Minibinder design against a Verrucomicrobiota amino acid-binding protein

A valine that offers its backbone for strand pairing marks this site on an amino acid-binding protein from a Verrucomicrobiota bacterium. Around it lie neighboring strands and several largely nonpolar helix positions. All structures and binding changes described here are computed predictions, not measurements.

Target sequence: MTFTLRRQLTVALENEPGRLASISRLLANSGVTIDGLCVIDNIEQGVVRILPSDADVCHDHLTSRGFYVVESEILAVNLSNMHGILARVTEALAHGKVNIDYAYVTAARDAGYSMLAMKVSDLPLAESILEELAFDGSLPSD

Starting binder, 94 residues: GNPLEEALEVGLKLVESPELRKKLYDSLSPEQREIAKDPPEEALNADPSDLVVAIEPSKDDPDNLVVTVADPESEDGSGAIVARMTRKELLSLS

That valine is target V105. In the binder's first strand, V53 and I55 form backbone hydrogen bonds with target V105 and A103, while its first helix covers target L86, A87, T90 and I100. Each variant is made from, and compared with, the reference, meaning the best design so far.

1. E5D, D50E and V53I together reduce predicted binding, and none is kept. In the reference, binder E5 rests against target A87 and T90, loop residue D50 grazes target R109, and V53 pairs with the target strand. The variant cannot be placed reliably, so the responsible mutation is unknown.

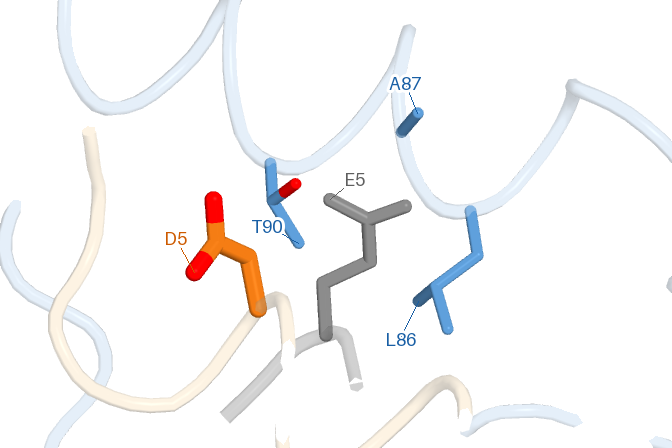
E5D with target L86, A87 and T90, showing the old side chain in gray, the new in orange and target residues in blue. Throughout, dashed lines are the polar contacts of just the one model drawn; some don't hold up in repeat predictions, and the text doesn't count them.

2. K37Q leaves predicted binding essentially unchanged and is not adopted. The binder's loop lysine has no steady partner, and glutamine only brushes target G18 and A21, suggesting that this charge matters little.

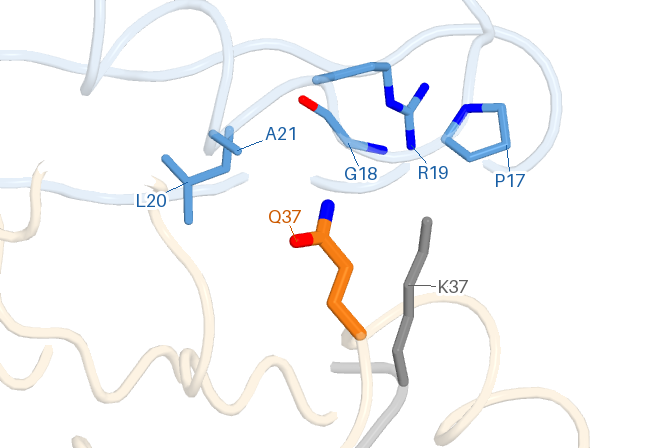
K37Q with target residues P17 through A21.

3. P48M scores below the reference and is dropped. This binder loop proline makes only glancing contact with target A107, and the methionine variant has no dependable modelled placement. Proline restricts the backbone, so it may help shape the loop leading into the pairing strand.

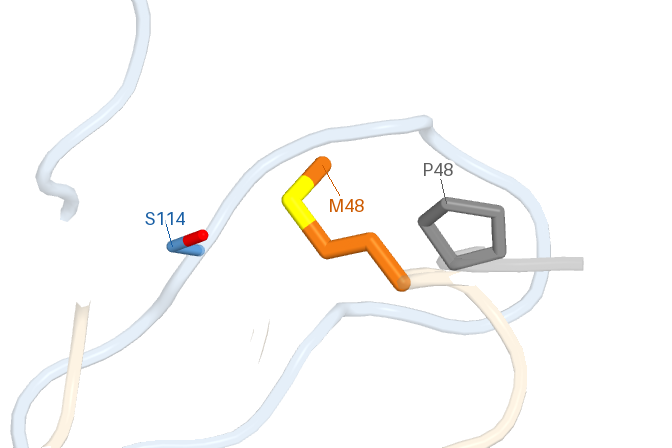
P48M with target S114.

4. With L4K and P72D, predicted affinity decreases sharply, and the reference stands. Binder L4 in the first helix lies against target I100, and loop residue P72 against target I34 and L37. Putting charges beside these nonpolar groups is plausibly costly, but the variant's position is uncertain and the effects cannot be separated.

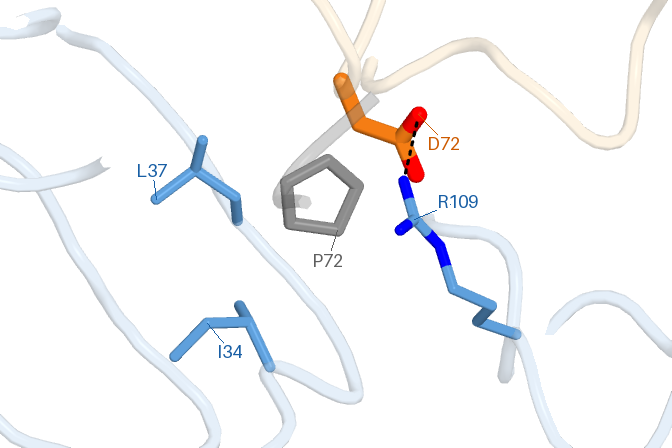
P72D with target I34, L37 and R109.

5. R84F has a roughly neutral predicted effect and is not kept. Arginine in the binder's third strand hydrogen bonds to the backbone of target D41, whereas phenylalanine finds no lasting contact. A new hydrogen bond between binder E5 and target T90 may offset the loss.

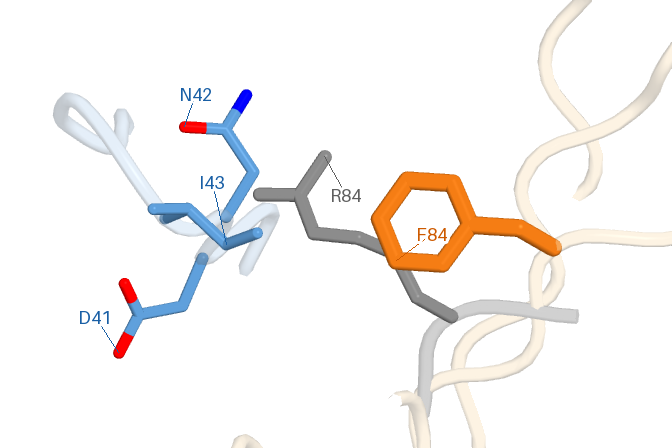
R84F with target D41, N42 and I43.

6. E9Y and L51F make predicted binding much weaker, and both are discarded. Binder E9 in the first helix contacts target L86, and the loop backbone at L51 hydrogen bonds to target T106. Either aromatic ring might crowd the interface, though no trustworthy arrangement emerges to show this.

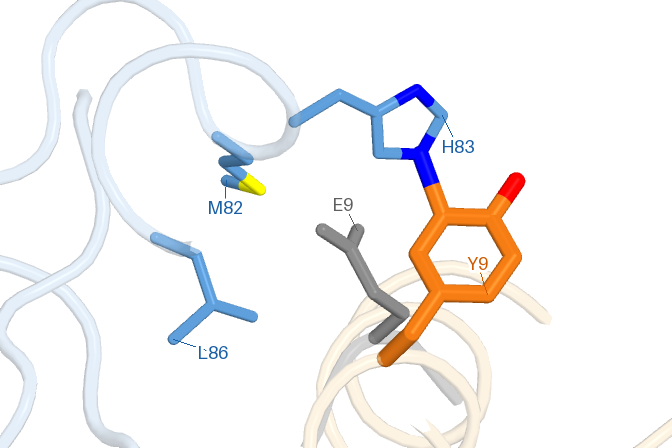
E9Y with target M82, H83 and L86.

7. L12M with A80P scores about level with the reference, which stays. Methionine in the binder's first helix keeps leucine's contact with target V105 and also reaches target S114. Proline in the third strand meets target L20, where alanine had no steady contact. The added contacts bring no evident net benefit.

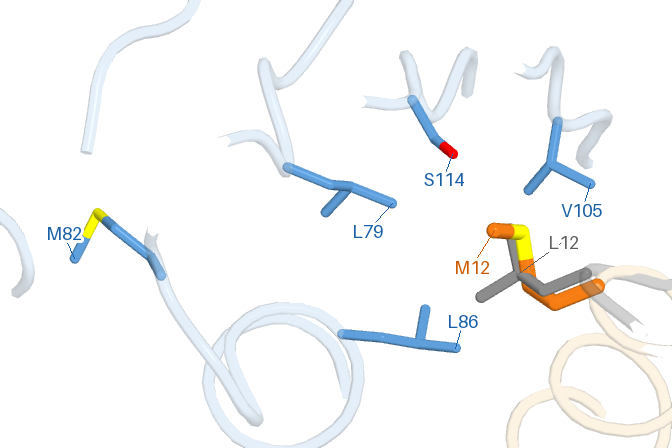
L12M with target L79, M82, L86, V105 and S114.

8. The predicted effect of L4Y and L12I is negative, so both leucines remain. In the binder's first helix they touch target I100 and V105, respectively. The variant's contacts are unresolved. Tyrosine is bulkier and isoleucine branches closer to the backbone, so either could disturb the helix's fit.

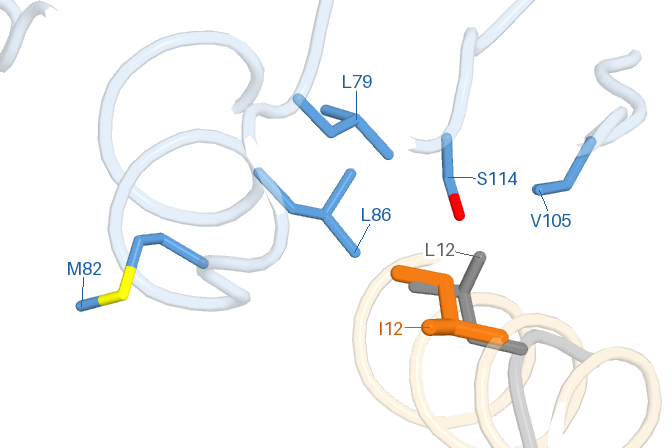
L12I with target L79, M82, L86, V105 and S114.

9. Predicted binding is about the same with D71L, which is not carried forward. Neither aspartate nor leucine at this position in the binder's second strand engages the target consistently, so the added nonpolar surface appears to go unused.

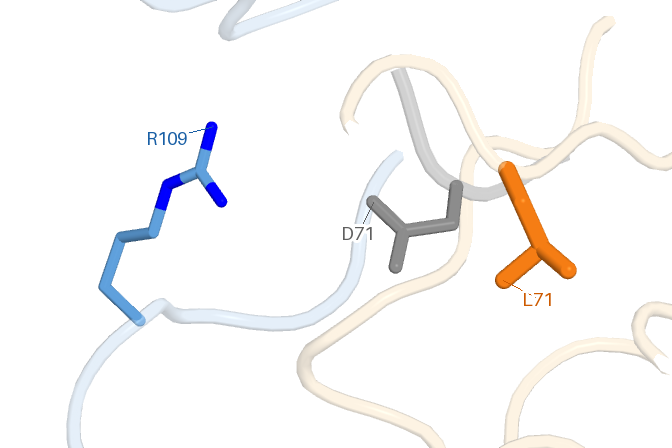
D71L with target R109.

10. E5D, L51E and E73A greatly reduce predicted binding and are rejected. In the reference, binder E5 sits against target A87 and T90, near the like charge of target E91. Binder loop residues L51 and E73 hydrogen bond to target T106 and the backbone of target I34, respectively. Aspartate keeps the charge with less reach, glutamate adds a charge, and alanine removes a polar group. Without a credible placement, no single cause stands out.

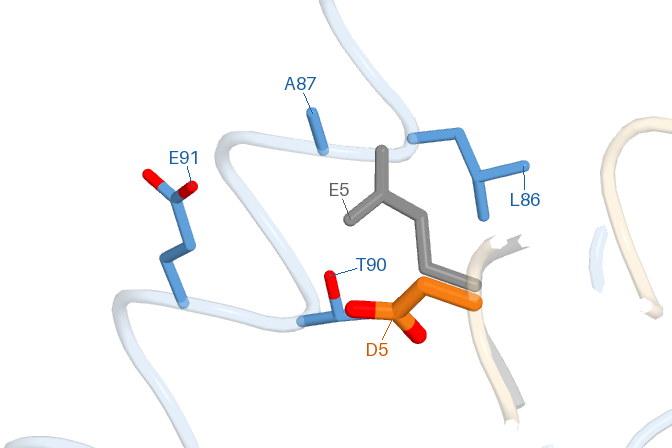
E5D with target L86, A87, T90 and E91, the variant overlaid on the earlier design's pose.

11. E73S leaves predicted affinity about where it was, and the reference is retained. The binder loop loses its hydrogen bond to the backbone of target I34, serine finds no replacement, and binder P72 leaves target L37. These contacts therefore seem dispensable here.

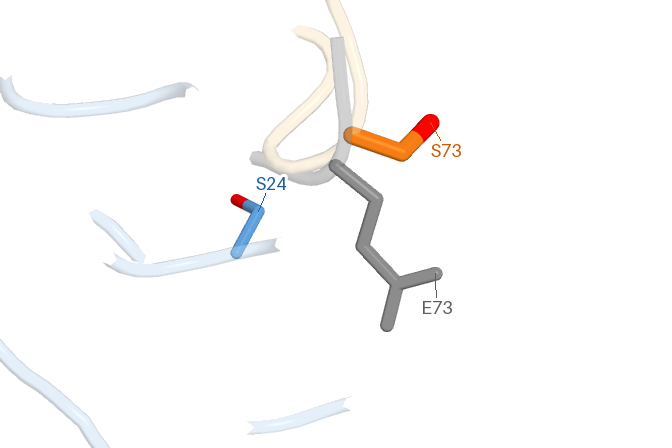
E73S with target S24, the old binder overlaid on the new pose.

12. With L12I and I35V, predicted binding is weaker, and neither is kept. Binder L12 contacts target V105, while I35 in the third helix has no steady target partner. The variant's binding geometry is uncertain. L12I also appears in variant 8, which casts suspicion on it, but it is accompanied by another mutation each time.

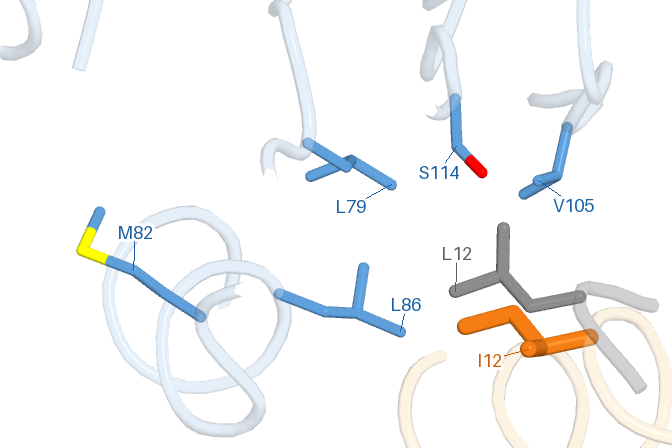
L12I with target L79, M82, L86, V105 and S114.

13. V52T improves predicted binding and becomes part of the reference. Valine in the binder's first strand lies against target G36, L37 and T106. Threonine, similar in shape but bearing a hydroxyl, keeps the G36 and T106 contacts. Meanwhile, binder L4 loses touch with target I100, and binder E5 with target T90. These contact changes do not explain the gain.

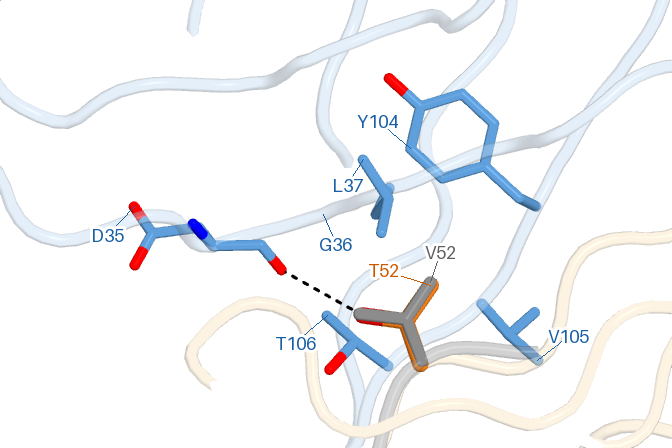
V52T with target D35, G36, L37, Y104, V105 and T106.

14. With A70T, E75Q and S78I, predicted affinity increases greatly, and all three are carried forward. Binder A70 and S78 had no steady contacts. Now T70 in the second strand meets target L37 and hydrogen bonds to the backbone of target V39, while loop residue I78 settles against target L20, S24 and L37. Binder Q75 gives up glutamate's contact with target A28. Elsewhere, binder L4 and E5 regain target I100 and T90, and binder E73 loses its bond to target I34. The new nonpolar coverage and hydrogen bond are plausible causes, though no mutation is tested alone.

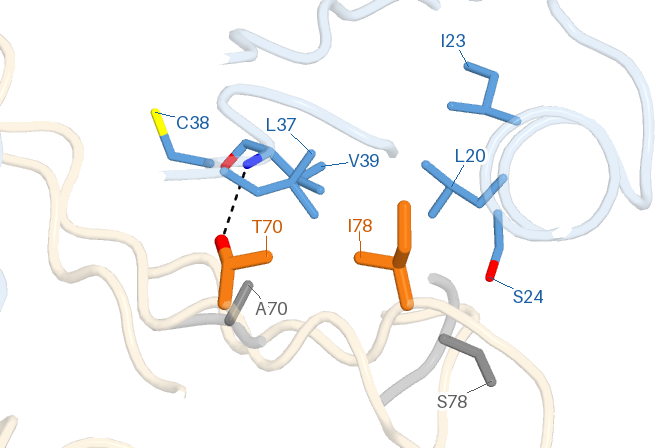
S78I and A70T with target L20, I23, S24, L37, C38 and V39, the old binder overlaid on the new pose.

15. T52Y scores far below the reference, so threonine stays. In the current reference, binder T52 hydrogen bonds to the backbone of target L37 and fits against target L37 and Y104. Tyrosine instead bonds to the backbone of target I34 and contacts target I34, G36, L37 and A108. The binder shifts, and its I35 meets target D41. The ring is probably too large for a space that accepts valine or threonine.

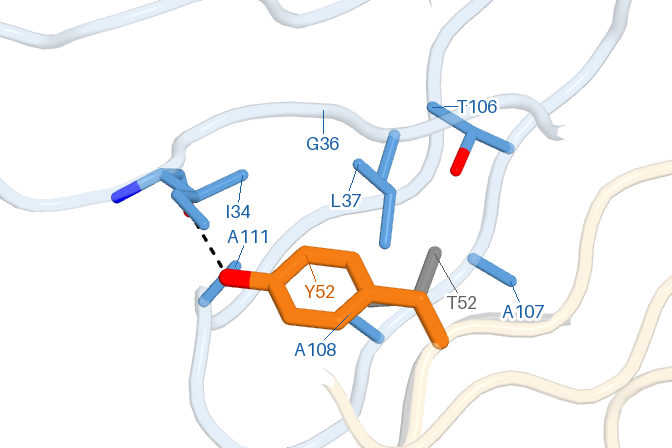
T52Y with target I34, G36, L37, T106 and A108, the old binder overlaid on the new pose.

16. E16R and A80L have a negative predicted effect and are set aside. Arginine in the binder's first helix hydrogen bonds to target S114, where glutamate had no regular partner, and binder V15 gains contact with target V105. Binder position 80 now touches target V39 as either alanine or leucine. The contacts leave the decline unexplained, although leucine's bulk might contribute.

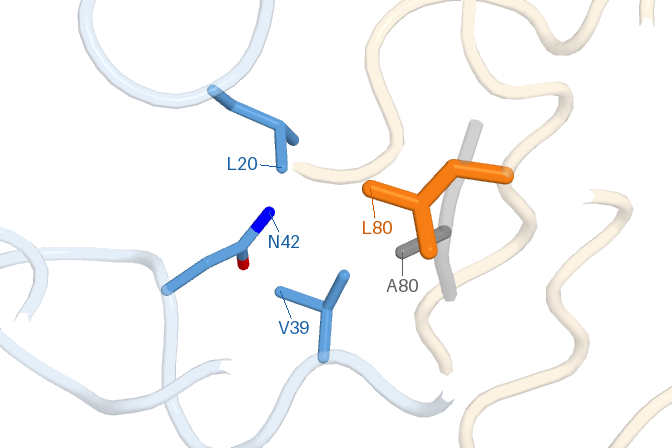
A80L with target L20, V39 and N42.

17. Predicted binding is stronger with I35R and L51V, and both are kept. Unlike isoleucine, arginine in the binder's third helix skims target D41, N42 and I43. Binder L51 by now only grazes target V105 and T106, whereas V51 restores the backbone hydrogen bond to T106. A better seated loop or a positive charge near target D41 could account for the gain.

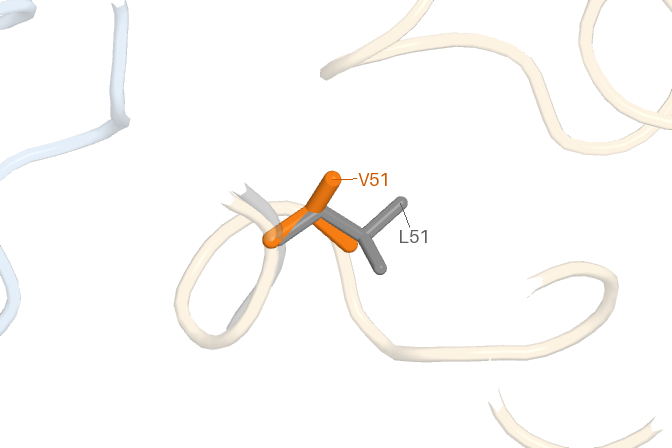
L51V, with no target residue near enough to be drawn.

The best design overall is variant 17, which carries I35R, L51V, V52T, A70T, E75Q and S78I. Its predicted binding is much stronger than that of the starting binder, and its interface is modelled with confidence.

Final sequence: GNPLEEALEVGLKLVESPELRKKLYDSLSPEQRERAKDPPEEALNADPSDVTVAIEPSKDDPDNLVVTVTDPESQDGIGAIVARMTRKELLSLS

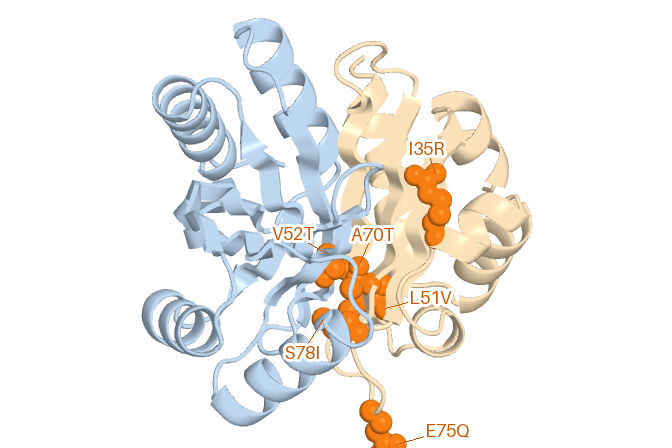
The final complex, with the target in pale blue, the binder in pale orange and side chains that differ from the start as orange spheres.

The predictions favor a binder that extends the target's sheet. Binder V53 and I55 pair with target V105 and A103, and the backbone of binder V51 bonds to target T106. Small side chains suit the adjoining surface. Binder A54 fits against target C38 and Y104, and threonines at binder positions 52 and 70 combine close contact with hydrogen bonds to the target backbone at L37 and V39.

Nonpolar side chains are favored on either flank. Binder L4, L8, L12 and V15 cover the patch formed by target I100, L86, A103, L116 and V105, while binder I78 covers target L20 and L37. Acidic groups complete the modelled interface, with binder E56 forming a salt bridge to target R49, and binder D50 and E73 to target R109.

The clearest things to avoid are a large ring at binder position 52 and methionine in place of P48. Evidence from combined mutations also argues for caution with E5D, L12I, charge at positions 4, 51 or 72, and aromatic residues at 4, 9 or 51. The substitutions tried singly at binder positions 37, 71, 73 and 84 make little predicted difference. Extra contacts alone are a poor guide: the predictions favor compact side chains that fit around the paired strands without displacing them.